User: The target is 5-aminolevulic acid synthase from Rhodobacterales, possibly just one domain. What site does this antibody Fv face?

Target: MGRKTMRTAGILAAVLWAGIAQAQDVPVETGVNGGSAVSLYLHPFLTPEEVSTLRVVASNEQALSLFVSSRSGHAALAVSPEDGFVRSGAPVPSAVALGDLPDAAAARMAALAECDKLRKGAAPCVVVLEVAPSS

Starting Fv: VH: QVQLVQSGAEVKKPGASVKVSCKAFGYTFTRYYMHWVRQAPGQGLEWVGWINPNSGDTNYAQKFQGRVTMTRDTSISTAYMELSRLRSDDTAVYYCARNDPLLLVAWIWGQGTMVTVSS VL: DIQMTQSPSSVSASVGDRVTIACRASESVDELLNWYQQRPGKAPQLLIYAADILKSGVPSRFSGSGSGTDFTLTINSLQPEDFATYYCQQTFNLKATFGGGTKLEIK

Predicted starting complex, target first:
């Protein structure tokens, strides 16, 4: 394995309210990339290209550093299920990565808000990648 | 839609300077590095340098140290590249390009600006 | 600075041929290598990023492989539109350097 190991967290059926209405049946790959903990949410709408791209960001330290400029804070990537982020062969403005936030909830909320503002699709944006300090 | 629009073609004499502009649309200008790349007629692609539009920090290829200056104006989402003491071998198309971290530094390119240096 | 060496500098081939283009980095760039196609008078167009990820819309006859210092672009069953110049680009650091290019010409 030439890349950092990602661990599938499995699908947990849980009822959660307003604070974390998570995608309960979405597979999650977790791992450590440099000084960061990374969670990759494999939503069914993601294309094989999109999954491959996210796995490189999740496992390659240099790729992650270009994605998130600081590793001391929290980051999240939100995408529109209908817009994607690599489907048009051009950058998708609604695919939003935000970092240097104080906690995971702040990062998630900021990325979702900006993605929802910019999306063309009707479905609300979802988080596909989260980055946190490794301890 | 994400787009980079560059200034028009320039004709200059040796010894002069040229300043090329690159206006960004459809994304937050200060969140991504802006690169400059040139291509002489019939030649390969040559990286000139980058600017961080947020901080103004720059990094230039060694070949261009002392002759290139990259700046930006964040109020109009525009990056600039100025090349001084022009020579005939500076004749090239100059591209601005933004990296896209979601595509693992796959770049979004401007349309290019032809700079011709001739006596 | 990371040096990128491309070979060959030109290739003559026929429609239907398989062509392989090599790119070597002076030091490891992990898998962070892109391949571009450029037609005369146009900006480069991305084909493959991160060594082997095919950009959306690029035909499946294009493929990439490699990691570290040695990389390959392969075009299976060449089509008339594939005659262009091809560049590799390392993106391991922000000093994104390019290979010297490979011009693919019709035989």
């Amino acid at each position: 394995m030439g890349r950092k190991t990602m661990r599938t967290a499995g699908i947990l059926a849980a009822v959660l309210w307003a604070g974390i209405a998570q995608a309960q049946d979405v597979p999650v790959e977790t791992g450590v990339n440099g000084g960061s903990a990374v969670s990759l949410y494999l939503h069914p709408f993601l294309t094989p290209e999109e999954v491959s791209t996210l796995r490189v960001v999740a496992s390659n330290e240099q790729a992650l550093s270009l994605f998130v400029s600081s590793r001391s804070g929290h980051a999240a990537l939100a995408v529109s299920p209908e817009d994607g982020f690599v489907r048009s062969g051009a950058p998708v403005p609604s695919a939003v990565a935000l970092g240097d936030l104080p906690d995971a909830a702040a990062a998630r909320m900021a990325a979702l808000a900006e993605c929802d503002k910019l999306r063309k699709g009707a479905a609300p944006c979802v988080v596909v990648l989260e980055v946190a300090p490794s301890s | 839609q994400v787009q980079l629009v560059q200034s028009g073609a320039e004709v200059k004499k040796p010894g002069a300077s040229v300043k090329v502009s690159c206006k960004a649309f459809g994304y937050t200008f200060t969140r991504y590095y802006m690169h400059w790349v040139r291509q002489a007629p019939g030649q390969g692609l040559e990286w000139v340098g980058w600017i961080n539009p947020n901080s103004g920090d720059t990094n230039y290829a060694q070949k261009f140290q002392g002759r290139v200056t990259m700046t930006r104006d964040t109020s109009i989402s525009t990056a600039y590249m100025e090349l001084s003491r022009l020579r005939s071998d500076d004749t090239a198309v100059y591209y601005c390009a933004r990296n896209d971290p979601l595509l693992l530094v796959a770049w979004i390119w401007g349309q290019g600006t032809m700079v011709t240096v001739s006596s | 600075d990371i040096q990128m060496t491309q070979s060959p500098s030109s290739v003559s081939a026929s429609v239907g041929d398989r062509v392989t283009i090599a790119c070597r980095a002076s030091e490891s760039v992990d898998e962070l290598l892109n391949w571009y196609q450029q037609r005369p008078g146009k900006a480069p167009q991305l084909l493959i990023y991160a060594a082997d990820i095919l950009k959306s819309g690029v035909p499946s006859r294009f493929s990439g492989s490699g990691s570290g210092t040695d990389f390959t672009l392969t075009i299976n069953s060449l089509q008339p539109e594939d005659f262009a110049t091809y560049y590799c680009q390392q993106t391991f650091n922000l000093k994104a350097t390019f290979g010297g290019g490979t011009k693919l010409e019709i035989k």

Advisor: The site centers on a hydrophobic helical patch of target V56, V57, A63, L66 and F67, edged by polar E49, S52, T53, N60 and Q62, beside a loop spanning V86 to P93. Numbering is sequential along each chain; binder residues carry VH or VL, and unprefixed residues are the target's. All structures and outcomes here are computed predictions, not measurements.

User: What's your best estimate of how VL I53N affects binding?

Advisor: It weakens it greatly, by this estimate. VL I53 rests against S52, whereas the asparagine design has no reliable pose. Losing a nonpolar contact may be responsible. The starting design remains the current lead.

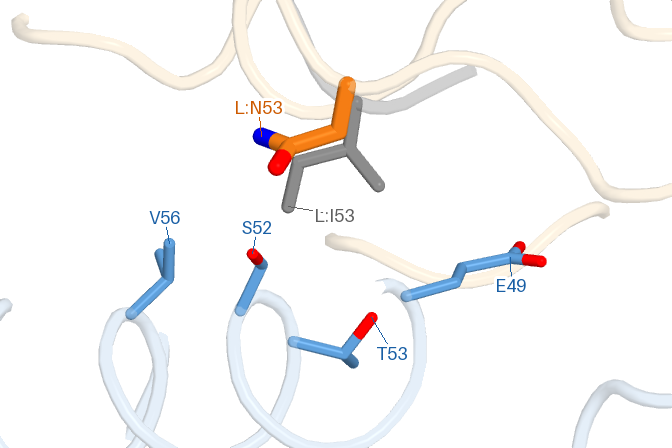
VL I53N overlaid on the earlier pose near S52 and T53, with the old side chain gray, the new orange and target residues blue. In every panel, a dashed line is a polar contact in that particular model; only those that persist from model to model count as bonds in the text.

User: What would you anticipate from VH I108V + VL Y49N?

Advisor: Essentially no predicted change, so neither is kept. The smaller VH V108 still reaches P91. VL N49 loses tyrosine's packing and hydrogen bonds with E49 and T53, while VH L103 gains contact with L66, possibly compensating.

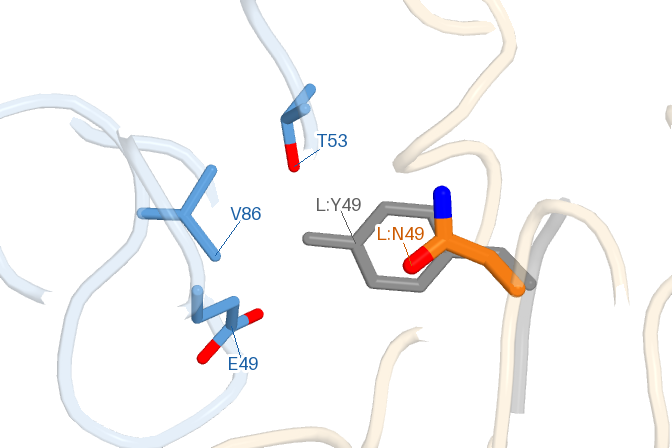
VL Y49N beside target E49, T53 and V86.

User: What's VL F92Y + VL L94I likely to do to binding?

Advisor: Likely diminish it, by prediction, so the current lead stands. Either aromatic ring at VL 92 meets Q62, but VL I94 loses leucine's steady contact with L66. Isoleucine branches nearer the backbone and may fit less well, though the pair prevents assigning blame.

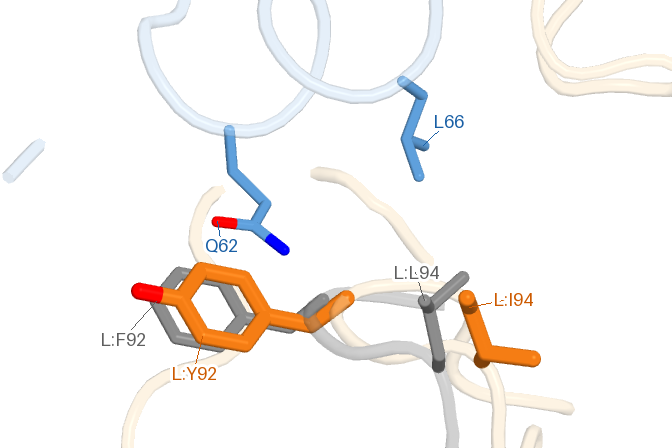
VL F92Y + VL L94I with target Q62 and L66.

User: Does VL E31H + VL F92L strengthen binding?

Advisor: No, predicted binding gets weaker, and both are dropped. VL H31 keeps contact with V56 but trades glutamate's hydrogen bond to N60 for one to S52. VL L92 only grazes Q62 and its neighbors. The pose shifts, costing VL Y49 its packing against E49 and T53, and VL I53 its contact with S52.

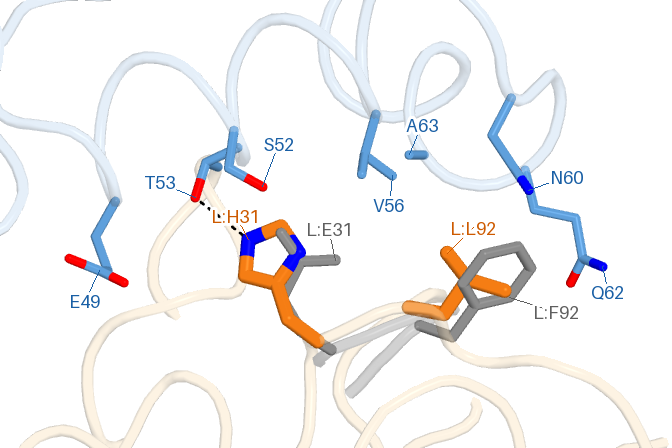
VL E31H + VL F92L near target S52, N60 and Q62, with the old binder overlaid on the new pose.

User: Would you estimate that VH L104F + VL K55Y strengthens, weakens or preserves binding?

Advisor: Strengthens, by this estimate, making it the current lead. VH 104 moves from V56 and V57 to A63. VL Y55 retains lysine's packing and backbone hydrogen bond at G89, adding contact with V86 and a hydrogen bond to the A90 backbone. Tyrosine plausibly suits this loop by offering both a ring and a hydroxyl. Elsewhere, VH V2 picks up P93, VH R31 reaches L98, and VL S56 meets V86.

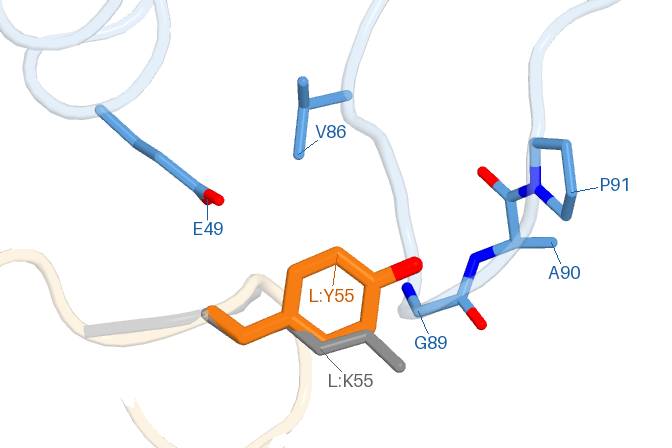
VL K55Y beside target V86, G89 and A90.

User: If you tried VL T91V, what would you anticipate?

Advisor: A predicted improvement, so it joins the current lead. Both side chains merely brush L66, and VL L32 loses contact with N60, so the contacts don't explain the gain. Replacing a hydroxyl with a methyl might suit the binder's own packing.

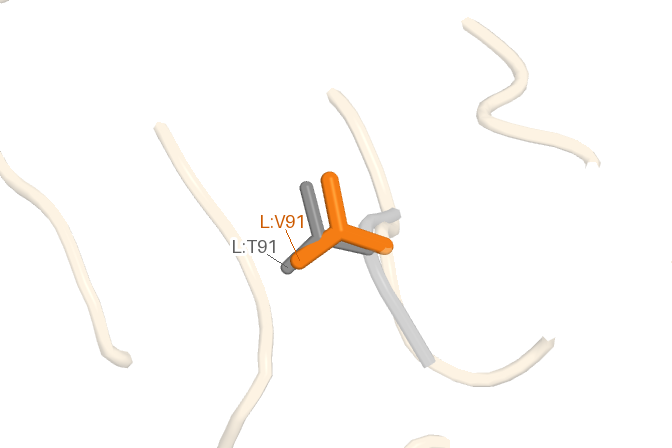
VL T91V, with no target residue close enough to show.

User: What's VH L103Q + VL I53D likely to do?

Advisor: Sharply diminish predicted binding, so neither stays. VH Q103 reaches L66 where leucine has no stable contact, and VL D53 replaces packing against S52 with a hydrogen bond. VL Y55 gains a bond to the A90 backbone, while VL S56 loses V86. The new contacts may not repay the cost of stripping water from two polar side chains.

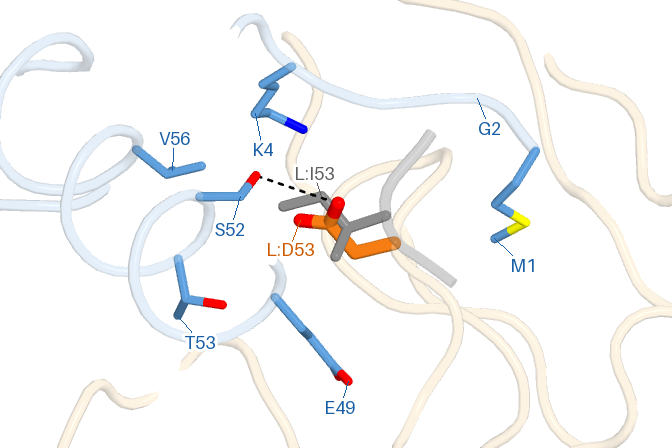
VL I53D near target E49, S52 and V56.

User: Does VH G26S + VH F104L strengthen binding?

Advisor: No, modelled binding weakens, leaving the current lead unchanged. VH 26 skims P93 either way. In the current lead, VH F104 covers V56, V57 and A63; leucine exchanges V57 for L66. VH R31 also loses L98, and VL S56 loses V86 and R87. The larger ring may seat the binder better.

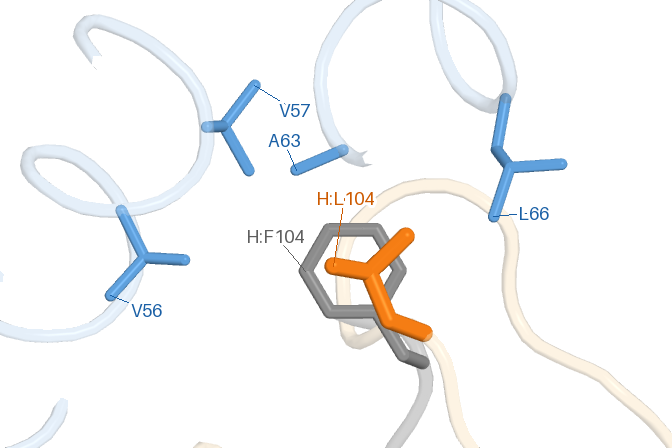
VH F104L among target V56, V57, A63 and L66.

User: What's your best estimate for VL F92H?

Advisor: It preserves binding, by this estimate, and isn't adopted. Histidine lies against Q62 as phenylalanine does, suggesting that this polar edge accepts either ring. VH W107 gains A90 and P91, and VL L32 regains N60, without a clear benefit.

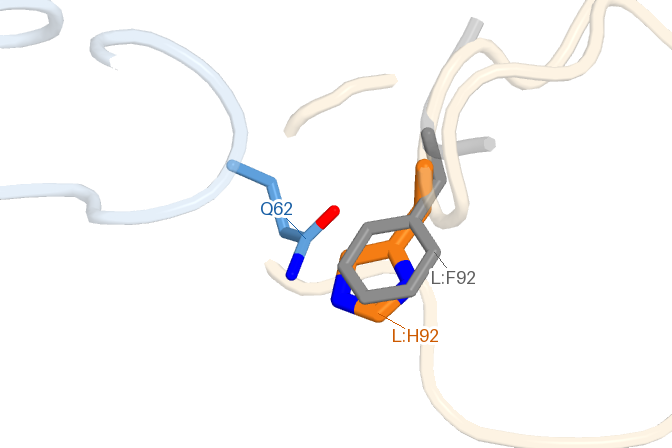
VL F92H next to target Q62.

User: What outcome would you anticipate from VL Y55K?

Advisor: A predicted decline, so tyrosine stays. Lysine keeps G89 but gives up V86, and neighboring VL S56 loses V86 along with hydrogen bonds to the S88 and G89 backbones. This lone reversal shows that tyrosine contributes, probably by holding the two loops together.

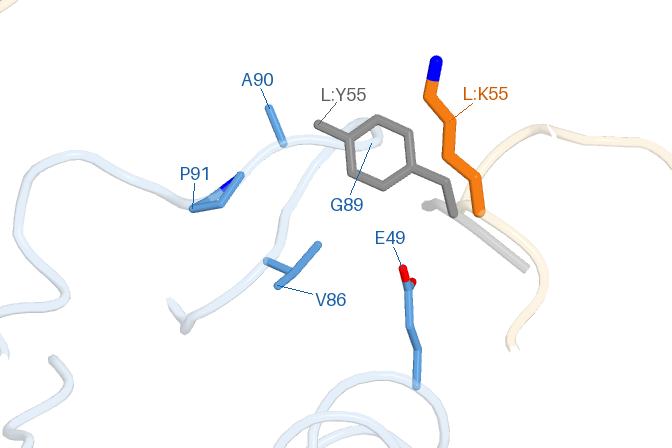
VL Y55K facing target V86, G89 and A90.

User: What's VL L32T + VL F92N likely to do?

Advisor: Greatly diminish expected binding, so both are discarded. VL L32 ordinarily contacts Q62 and A63, with VL F92 also against Q62. The smaller, polar pair yields no dependable pose, perhaps because too little packing surface remains.

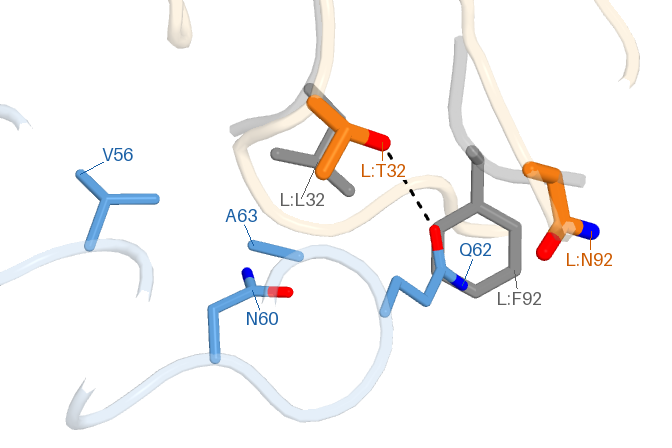
VL L32T + VL F92N near target N60, Q62 and A63.

User: Does VH R98I + VL Y49D strengthen binding?

Advisor: No, computed binding gets much weaker, and the current lead holds. Neither residue at VH 98 touches the target steadily. VL D49 loses tyrosine's packing and hydrogen bonds with E49 and T53, scarcely reaching the latter. VH R31 trades L98 for backbone bonds to P93 and A95, and VL S56 loses V86 and R87. Since the earlier design tolerates VL N49, repulsion from E49 or an indirect effect of VH R98I may be the cause.

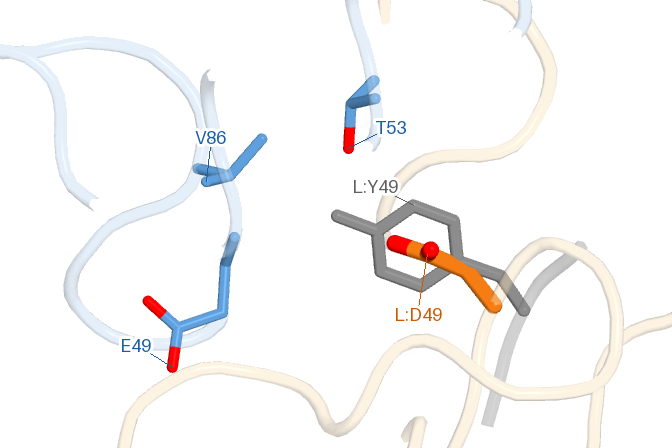
VL Y49D with target E49, T53 and V86.

User: Could you estimate the effect of VH F104L + VL Y55K?

Advisor: It weakens binding severely, by this estimate, so both aromatics stay. VH L104 contacts T53 and V56, leaving V57 and A63, while VL K55 holds only G89. VH R31 again loses L98, and VL S56 loses V86 and R87. The drop exceeds that of VL Y55K alone, suggesting that VH F104 contributes too.

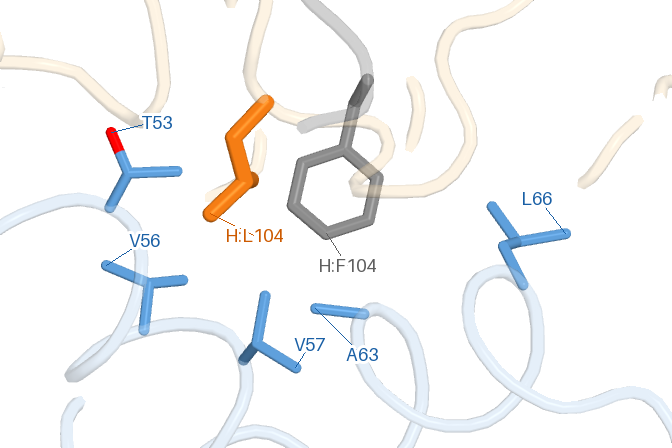
VH F104L near target T53, V56, V57 and A63.

User: If you tried VH P101V + VL F92S, what would you expect?

Advisor: Essentially no change in predicted binding, so neither carries forward. VH P101 only grazes F67, whereas valine nestles against L77, A95, V96 and A97. However, VL S92 hardly reaches Q62, and VL D30 loses its hydrogen bond to N60. Gains and losses may cancel.

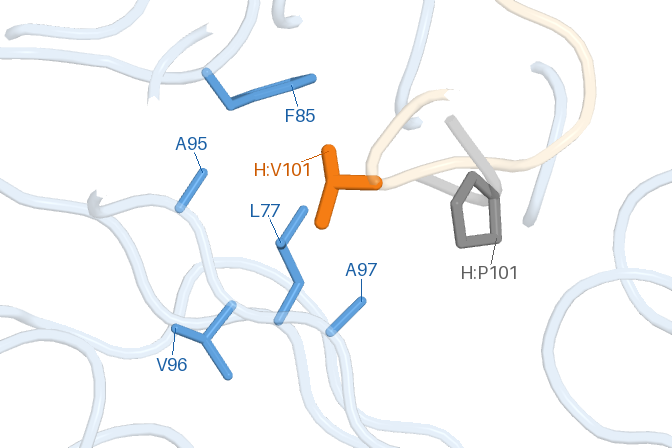
VH P101V near target L77, A95, V96 and A97, with the old binder overlaid on the new pose.

User: What's VH Y32L + VL A50W likely to do?

Advisor: Diminish predicted binding substantially, so both are rejected. VH Y32 lightly touches A95, as VL A50 does V56, and the new design has no trustworthy pose. Tryptophan may crowd the helix, although losing the tyrosine could also matter.

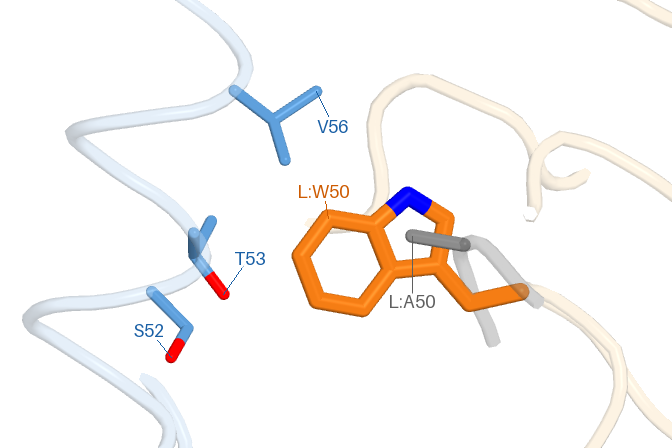
VL A50W beside target S52, T53 and V56.

User: Does VH R31M + VL L32N strengthen binding?

Advisor: No, it's predicted to be far weaker, and neither is kept. VH R31 lies against L98 and forms a salt bridge with E114, which neutral methionine cannot make. Asparagine removes VL L32's nonpolar surface from Q62 and A63. With no reliable pose, either loss could be responsible.

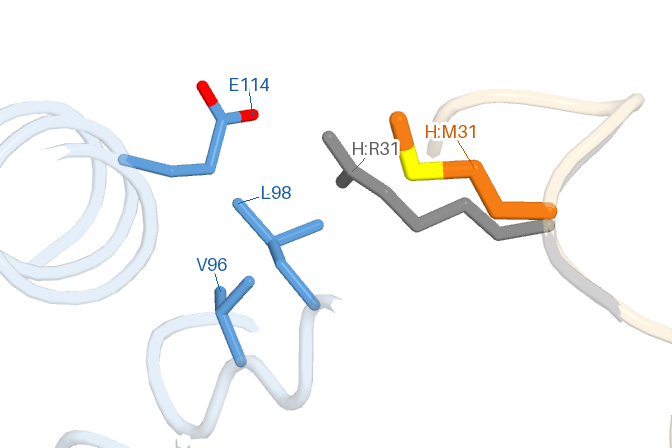
VH R31M overlaid on the earlier pose near target V96, L98 and E114.

User: What's your best estimate for VH D100M + VL L94K?

Advisor: It strengthens binding, by this estimate, and becomes the current lead. VL K94 keeps L66 and adds S65, plausibly through lysine's long hydrocarbon stem. VH 100 has no stable target contact before or after, though removing its charge might help indirectly. VL L32 regains N60, while VH F104 loses V57 and A63. Neither mutation can take sole credit.

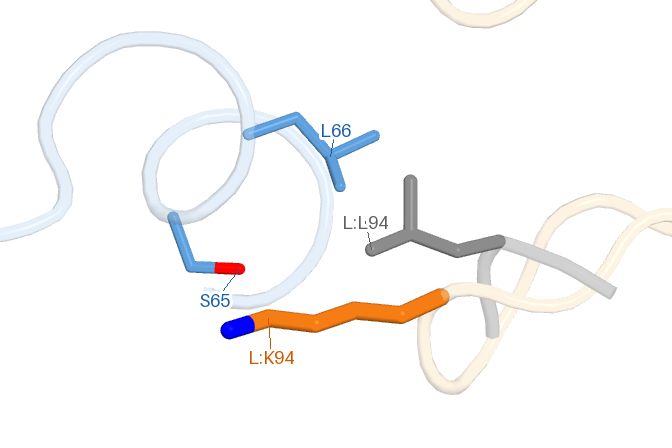
VL L94K against target S65 and L66.

User: Which design is best overall?

Advisor: The one carrying VH D100M + VH L104F + VL K55Y + VL T91V + VL L94K. It is predicted to bind far better than the start, with a confidently modelled interface.

Final Fv: VH: QVQLVQSGAEVKKPGASVKVSCKAFGYTFTRYYMHWVRQAPGQGLEWVGWINPNSGDTNYAQKFQGRVTMTRDTSISTAYMELSRLRSDDTAVYYCARNMPLLFVAWIWGQGTMVTVSS VL: DIQMTQSPSSVSASVGDRVTIACRASESVDELLNWYQQRPGKAPQLLIYAADILYSGVPSRFSGSGSGTDFTLTINSLQPEDFATYYCQQVFNKKATFGGGTKLEIK

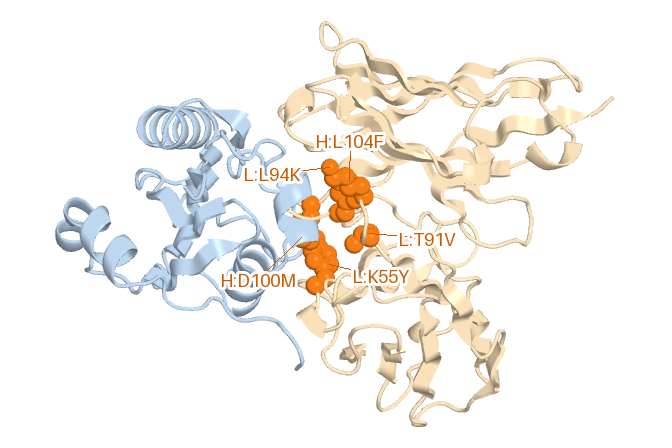
The final complex, with the target pale blue, the binder pale orange and mutated side chains as orange spheres.

User: What does this target want from a binder?

Advisor: The predictions favor a hydrophobic center: VH L102 against V57, F67, L77 and A97, VH L103 against T53, V56, V57 and A63, and aromatic VH F104, finally against L66. They also favor VL Y55 at V86 and VL V91, plus VL K94 paired with VH M100.

Around that center, the best model has VL D30 and VL E31 hydrogen bonding to N60, VL Y49 bonding to E49 and T53, and positive VH R31 pairing with E114. VL 92 accepts histidine, but VL I53 and probably VL L32 are best left nonpolar.

The predictions disfavor designs with aspartate at VL 49 or VL 53, near acidic E49, or bulky tryptophan at VL 50, though each of these warnings comes from paired mutations.